# Editing a minibinder against an XRE family regulator

The starting design is a helical minibinder of 63 residues, modelled against an XRE family transcriptional regulator from Dyadobacter. The target sequence may represent only one domain of that protein.

Target: MDTLRYKVIRNFEQYNNYCNELIQMLESENPDQYEEEIDLLTVLIEHYDAENTIFKGEFDPVELLKSLMKDHQMKAKDIAELLNVSKGYVSEILNYKKGMSKDVIRKLATRFAMRQEAFNKPYRLEGERMMVEEENAVAQQTVLS

Starting design: PSYEFVLKNPRYLAKFLLYIYRFRKNFGLSLKTAFRMALIMVGVEVDEDEFERDYREFLRRYQ

A model of the two together, with the target as the first chain:
């Protein structure tokens, strides 16, 4: 008799079966009763998924802020008032030109009744991305010359 | 993919429901924002005209 409830996933059929078990637990009246099983299945499923990366993996705070603005029908001016900053400063945050300070994070988390950790996720700013693209373009031109 | 594709595909549905559960439990997101973020995380391009309909169906299914 096999004493292990869950094993390392080695094929797609096993993967699909574990996904269906996780779905059943998450659809139950009280998923928290399955917290340990959910955690274990998540580890196993995510390990398998690492070789077939079709999902984002991590959200960034700018996407979260944009989502909150849509769901609360708030515009950049409303965020600027909340943060006591200019509308231009908010635009720079929303366009990845500036990061979020600790003060910004605290105010957003308080306003939306969320944990500050939601906004503390790392993400790249536009300047960093543009420098990488410029370096790649120069390297490519050097190879051709 | 569409929200309908997510509901029919166990790989996507498992991740979608897991994101909602985690966003709610670990970060305190409202159900509506957790639903929106979960769609984004599984690669659904959120169409605002369809979003309210999809959210209503989600509530009917899981309420």
């Amino acid at each position: 008799m096999d004493t292990l409830r869950y094993k390392v996933i080695r094929n797609f059929e096993q993967y699909n079966n574990y996904c269906n078990e996780l779905i059943q637990m998450l659809e139950s009246e009280n998923p928290d009763q399955y917290e340990e099983e959910i955690d274990l299945l998540t580890v196993l499923i995510e390990h398998y998924d690492a070789e077939n990366t079709i999902f984002k993996g991590e959200f960034d705070p700018v996407e979260l802020l944009k989502s909150l603005m849509k769901d609360h029908q708030m515009k950049a001016k409303d965020i600027a008032e909340l943060l006591n900053v200019s509308k231009g400063y908010v635009s720079e945050i929303l366009n990845y030109k500036k990061g979020m300070s600790k003060d910004v994070i605290r105010k957003l988390a308080t306003r939306f009744a969320m944990r500050q950790e939601a906004f503390n996720k790392p993400y790249r700013l536009e300047g960093e991305r543009m420098m990488v693209e410029e370096e790649n373009a120069v390297a490519q031109q050097t190879v051709l010359s | 993919p569409s929200y309908e594709f997510v509901l029919k595909n166990p790989r996507y549905l498992a991740k979608f429901l897991l994101y909602i559960y985690r966003f709610r439990k670990n970060f305190g997101l409202s159900l509506k924002t957790a639903f929106r973020m979960a769609l984004i995380m599984v690669g659904v391009e959120v169409d605002e005209d369809e979003f309210e309909r999809d959210y209503r169906e989600f509530l009917r299914r899981y309420q």

The binder's second helix lies along the target, setting Ala14, Leu17 and Tyr21 against a largely nonpolar strip that includes the target's Cys19, Ile23, Leu26 and Ile38. Its third helix meets the target from Glu63 to Asp71. All structures and outcomes here are computed, and none has been tested by experiment. Each mutant is compared with the template, meaning the best design so far.

## Arg22 to Lys

Replacing Arg22 with Lys leaves predicted binding about the same. The arginine, in helix 2, only grazes the target's Thr42, whereas lysine forms a salt bridge with the target's Asp39. The new pairing brings no clear benefit here, and the template stays.

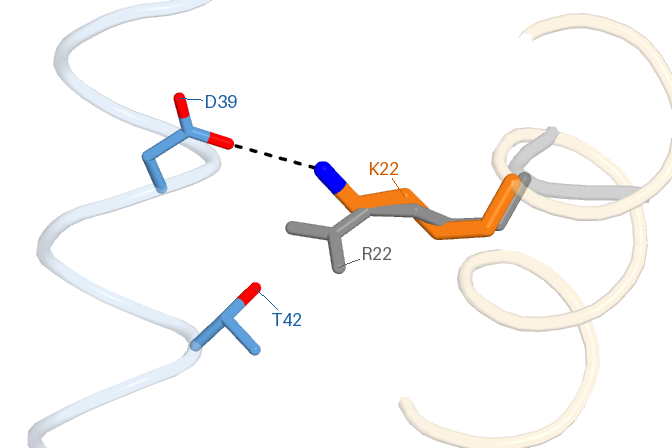
Arg22 to Lys near the target's Asp39 and Thr42, with the old side chain gray, the new one orange and target residues blue. Each close-up shows one of several predicted models, with close polar atoms joined by dashes; the description keeps to bonds found in a majority of the models.

## Arg11 to Gln

Changing Arg11 to Gln is predicted to improve binding. Near the start of helix 2, arginine packs against the target's Tyr15 and Phe55, hydrogen bonds to Tyr15 and the Asn52 backbone, and pairs with Asp49. Glutamine keeps only the Tyr15 packing, so the contacts do not explain the gain. Possibly the long, charged arginine costs more to immobilize and strip of water than its bonds repay. This mutant becomes the template.

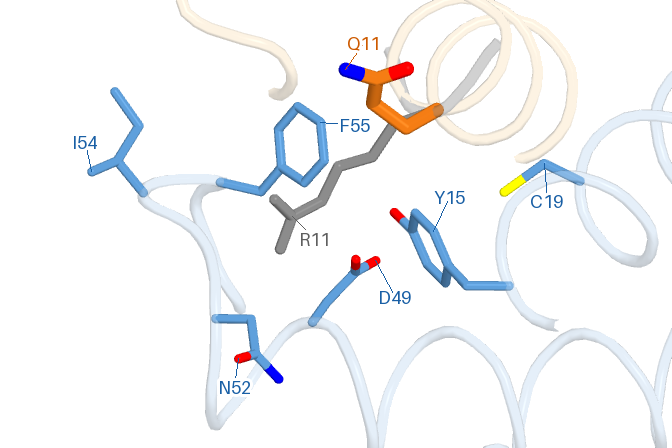
Arg11 to Gln, with the target's Tyr15, Asp49, Asn52 and Phe55.

## Asp54 to Ala

With Ala in place of Asp54, computed binding is essentially unchanged. Neither side chain at this helix 4 position makes lasting contact with the target. A backbone hydrogen bond appears between the binder's Thr33 and the target's Asp71, to no evident effect. The edit is not kept.

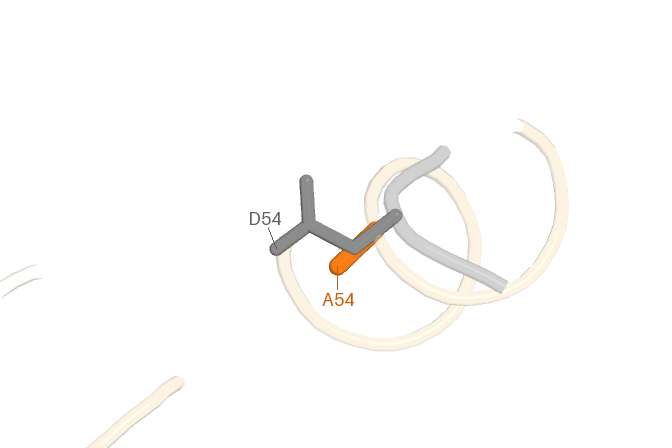
Asp54 to Ala, with no target residue near enough to draw.

## Leu17 to Tyr, Tyr21 to His and Leu29 to Trp

Together, Leu17 to Tyr, Tyr21 to His and Leu29 to Trp are predicted to impair binding severely. Tyr17 preserves leucine's packing against the target's Ile23, Leu26 and Glu27, adding a hydrogen bond to Glu27. In the loop after helix 2, Trp29 extends its predecessor's contacts with the target's Leu64 and Met114 to Phe59 and Ala118.

His21, however, merely brushes the target's Leu26, where tyrosine covered Leu26, Pro31 and Ile38 and hydrogen bonded to Asp32. The binder's Lys25 also loses its bridge to the target's Glu35. The smaller ring at 21 is a plausible culprit, but this mutant cannot separate the edits. None is kept.

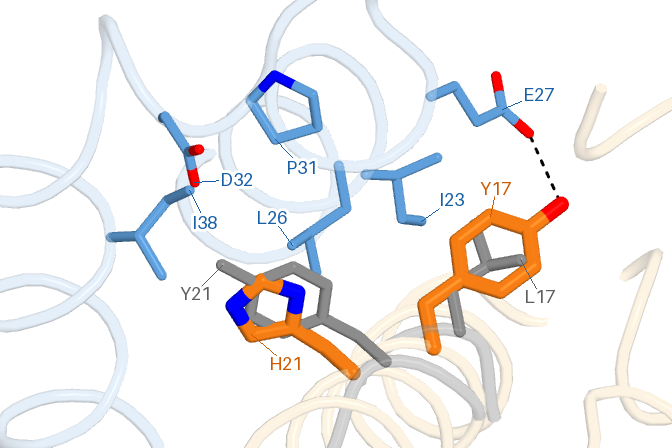
Leu17 to Tyr and Tyr21 to His, with the target's Ile23, Leu26, Glu27, Pro31, Asp32 and Ile38.

## Arg36 to Pro

The Arg36 to Pro mutant is predicted to bind more tightly. In helix 3, arginine lies against the target's Ser67, Lys70 and Asp71, pairing with the aspartate but bringing its positive charge close to the lysine. Proline makes no persistent contact, and the binder's Phe27 loses its contacts with the target's Arg115 and Lys121. Relief of charge repulsion might contribute, though the cause is uncertain, particularly as proline usually strains a helix. Pro36 enters the template.

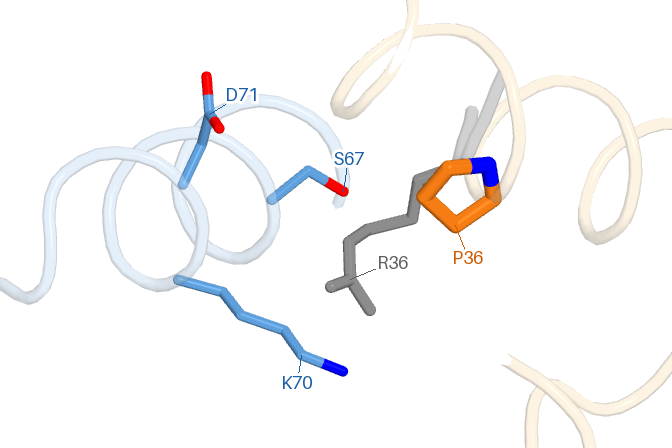
Arg36 to Pro beside the target's Ser67, Lys70 and Asp71.

## Tyr21 to Asn

When Tyr21 becomes Asn, computed binding goes down. The short amide has no stable hold on the target, giving up tyrosine's packing on Leu26, Pro31 and Ile38 and its hydrogen bond to Asp32. The bridge from the binder's Lys25 to the target's Glu35 disappears too. This site appears to need the reach of a large ring with a polar tip, and Tyr21 stays.

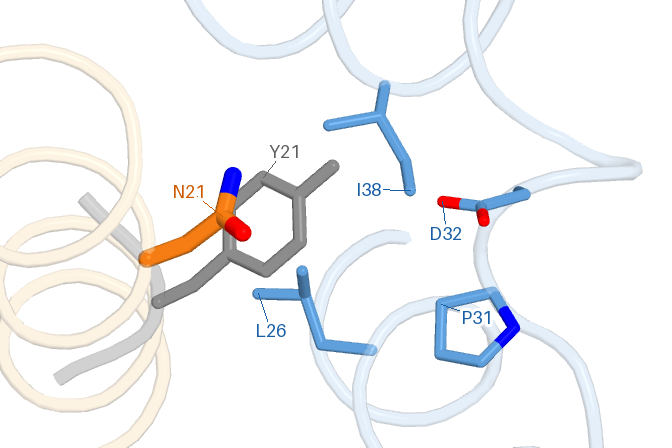
Tyr21 to Asn, with the target's Leu26, Pro31, Asp32 and Ile38.

## Arg22 to Asp

Substituting Asp for Arg22 makes little difference to predicted binding. In the current template, the arginine forms a salt bridge with the target's Glu46, while aspartate finds no regular partner. That bridge seems dispensable, as ion pairs exposed to water often are. The template is unchanged.

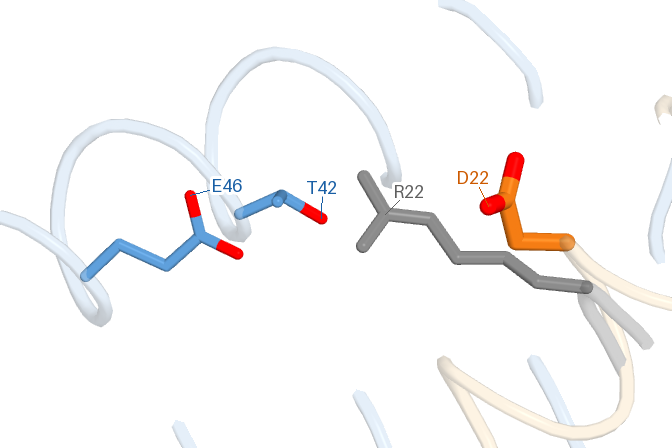
Arg22 to Asp near the target's Thr42 and Glu46.

## Phe27 to Trp

Computed binding holds about level when Phe27 becomes Trp. At the end of helix 2, phenylalanine rests on the target's Met114, and the larger indole reaches Ala118 as well. There is apparently room for extra bulk but little reward for it, so Phe27 remains.

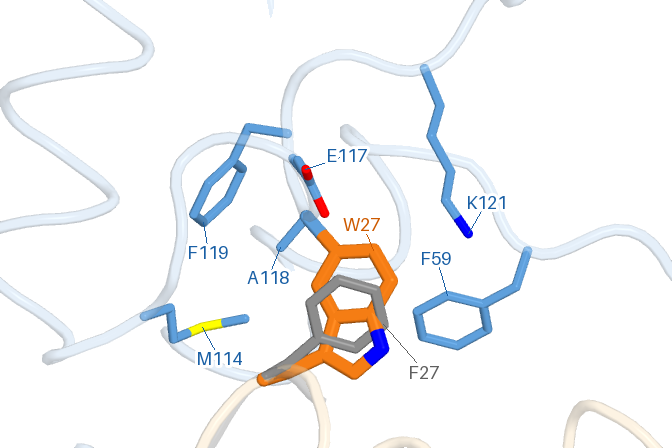
Phe27 to Trp among the target's Phe59, Met114, Glu117, Ala118 and Lys121.

## Ala14 to Lys

Changing Ala14 to Lys is predicted to diminish binding sharply. Alanine's methyl group sits against the target's Cys19 and Ile23, and with lysine there the binder has no reliably modelled position on the target. A long, charged side chain probably cannot fit this close, nonpolar contact. The edit is discarded.

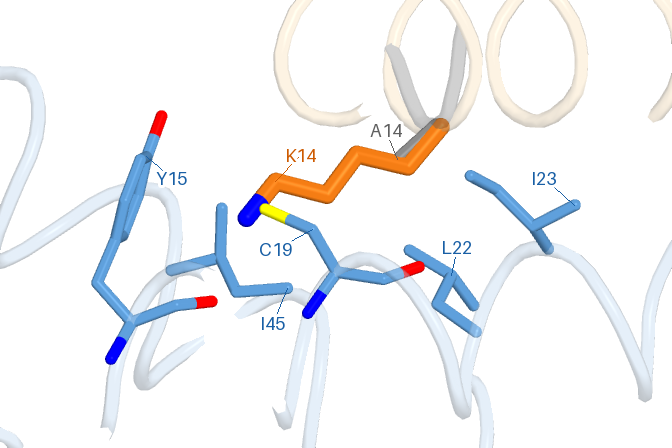
Ala14 to Lys, laid onto the template's pose, with the target's Tyr15, Cys19, Leu22, Ile23 and Ile45.

## Arg22 to Glu

The Arg22 to Glu mutant is predicted to bind about as well as the template. Glutamate gives up the bridge to the target's Glu46 and just skims Thr42. As with aspartate, reversing the charge is tolerated, which suggests a peripheral position. The template keeps its arginine.

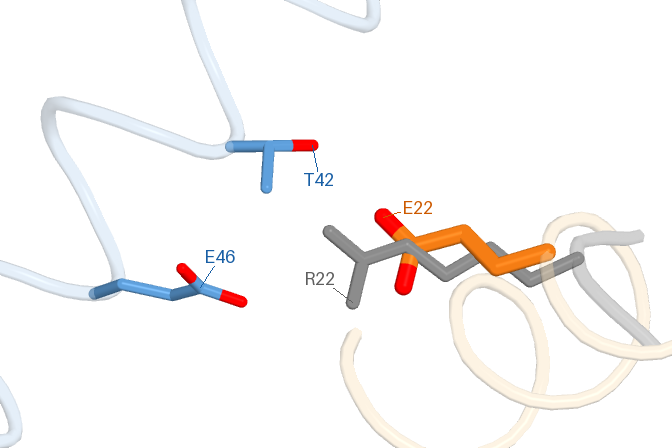
Arg22 to Glu, with the target's Thr42 and Glu46.

## Pro10 to Ser, Leu17 to Pro and Lys25 to Met

Computed binding falls steeply when Pro10 to Ser, Leu17 to Pro and Lys25 to Met are combined, and no dependable arrangement of the complex emerges. In the template, Pro10 touches the target's Asn16 and Asn20, Leu17 covers Ile23, Leu26 and Glu27, and Lys25 pairs with Asp32 and Glu35. Proline in the middle of helix 2 could distort it, and methionine cannot form salt bridges, but the blame cannot be assigned to one edit. All are dropped.

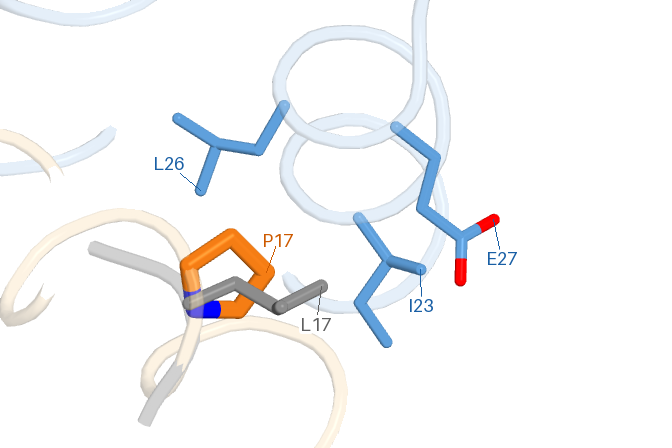
Leu17 to Pro, laid onto the template's pose, with the target's Ile23, Leu26 and Glu27.

## Gln11 to Phe

With Phe replacing Gln11, the binder is predicted to bind far more weakly. Glutamine now packs on the target's Tyr15 and Phe55, while phenylalanine contacts the target's Tyr15 and Phe12. The binder's Pro10 also comes away from the target's Asn20. The rigid ring may shift this end of the helix, although these changes hardly account for so large a loss. Gln11 is retained.

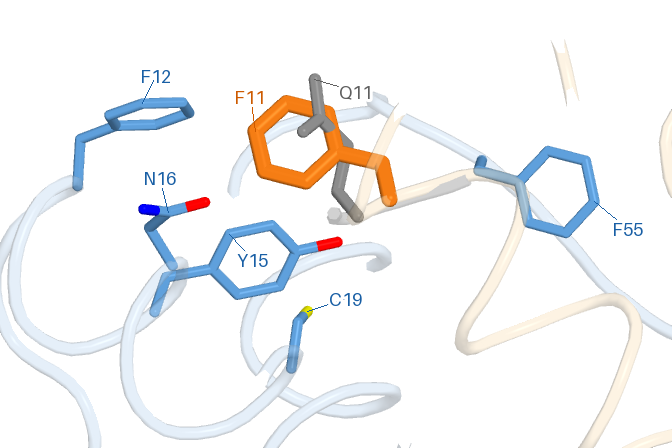
Gln11 to Phe beside the target's Phe12, Tyr15 and Phe55.

## Arg22 to Lys with Gln11 and Pro36

On the present template, Arg22 to Lys is predicted to boost binding. Arginine's salt bridge to the target's Glu46 is exchanged for one from lysine to Asp39. The same edit formed the same bridge in the starting design without benefit, and acidic residues here do no apparent harm, so the bridge alone is a poor explanation. The effect seems to depend on the surrounding design. Lys22 is carried forward.

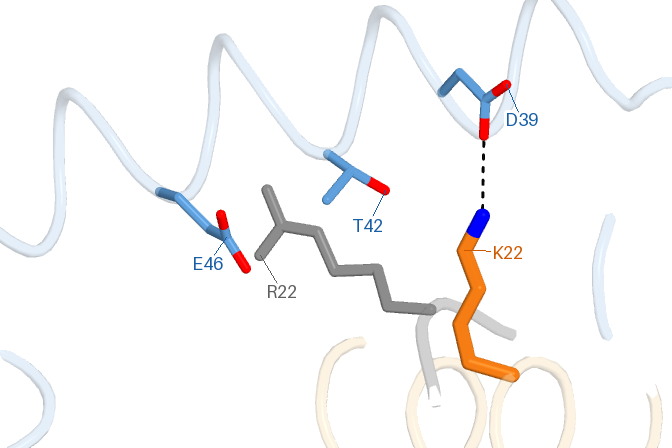
Arg22 to Lys, with the target's Asp39, Thr42 and Glu46.

## Leu17 to Glu

Replacing Leu17 with Glu is predicted to impair binding greatly, leaving the binder without a convincing placement. Leucine lies on the target's Ile23, Leu26 and Glu27. Glutamate would put a negative charge against nonpolar side chains and beside another acid, a likely reason for the loss. Leu17 stays.

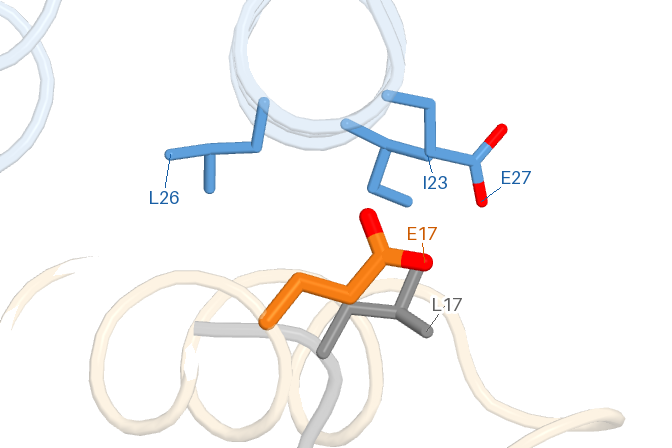
Leu17 to Glu, laid onto the template's pose, facing the target's Ile23, Leu26 and Glu27.

## Lys32 to Arg, Pro36 to Arg and Met37 to His

Computed binding goes up with Lys32 to Arg, Pro36 to Arg and Met37 to His, all in helix 3. Lys32 and Pro36 make no lasting contact, whereas both arginines form salt bridges with the target's Asp71, and Arg36 also lies along Ser67 and Lys70. Met37 only brushes the target, but histidine packs on Glu63, Leu64 and Ser67 and hydrogen bonds to Ser67. The binder's Phe27 regains its contacts with the target's Arg115 and Lys121.

The helix appears better seated, though no single edit can take the credit. Since removing Arg36 was favorable earlier, its value may depend on its neighbors. This mutant becomes the template.

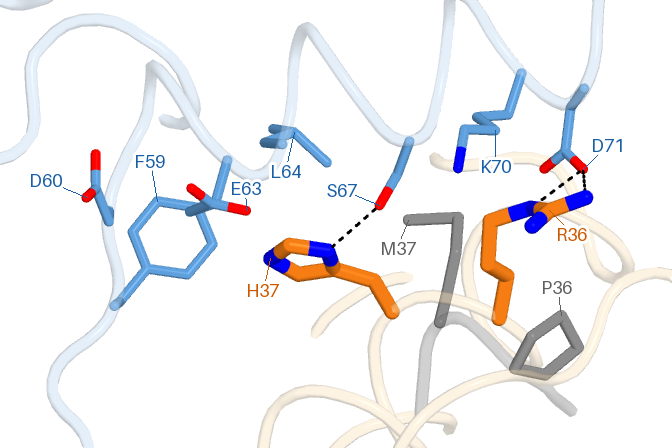
Met37 to His and Pro36 to Arg, with the target's Glu63, Leu64, Ser67, Lys70 and Asp71.

## Leu18 to Met

Leu18 to Met has no appreciable effect on predicted binding. Both side chains pack on the target's Thr42 from helix 2, suggesting that nonpolar residues of this size serve equally well. The template keeps Leu18.

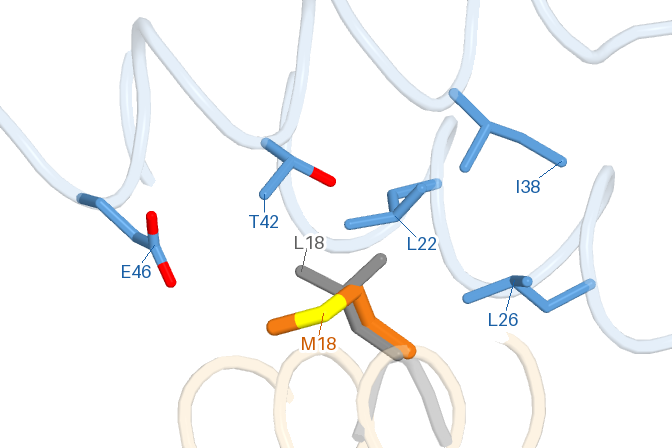
Leu18 to Met near the target's Leu22, Leu26, Ile38, Thr42 and Glu46.

## What the target wants from a binder

The best design overall carries Gln11, Lys22, Arg32 and His37, with position 36 back to its original arginine. It is predicted to bind far more tightly than the starting design, with a confidently modelled interface.

Final design: PSYEFVLKNPQYLAKFLLYIYKFRKNFGLSLRTAFRHALIMVGVEVDEDEFERDYREFLRRYQ

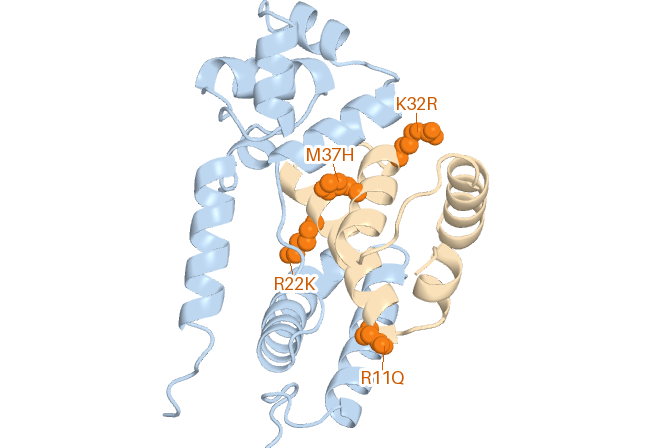
The final complex, with the target pale blue, the binder pale orange and side chains that differ from the start as orange spheres.

The predictions favor a helix 2 fitted closely to the target's nonpolar strip: small Ala14 against Cys19 and Ile23, hydrophobic Leu17 against Leu26, and Tyr21 spanning Leu26, Pro31 and Ile38 while bonding to Asp32. At binder position 11, glutamine is preferred to arginine or phenylalanine. Position 18 accepts leucine or methionine, and position 27 phenylalanine or tryptophan.

Around this core, the binder's Lys15, Lys22 and Lys25 meet target acids, though position 22 tolerates either charge and favors lysine only in context. On helix 3, the predictions favor Arg32, Arg36 and His37 as a set, facing the target's Asp71 and Ser67.

They argue against lysine at 14, an acid at 17, a short side chain at 21 and, less certainly, proline in the middle of helix 2. Added contacts alone do not reliably raise predicted affinity.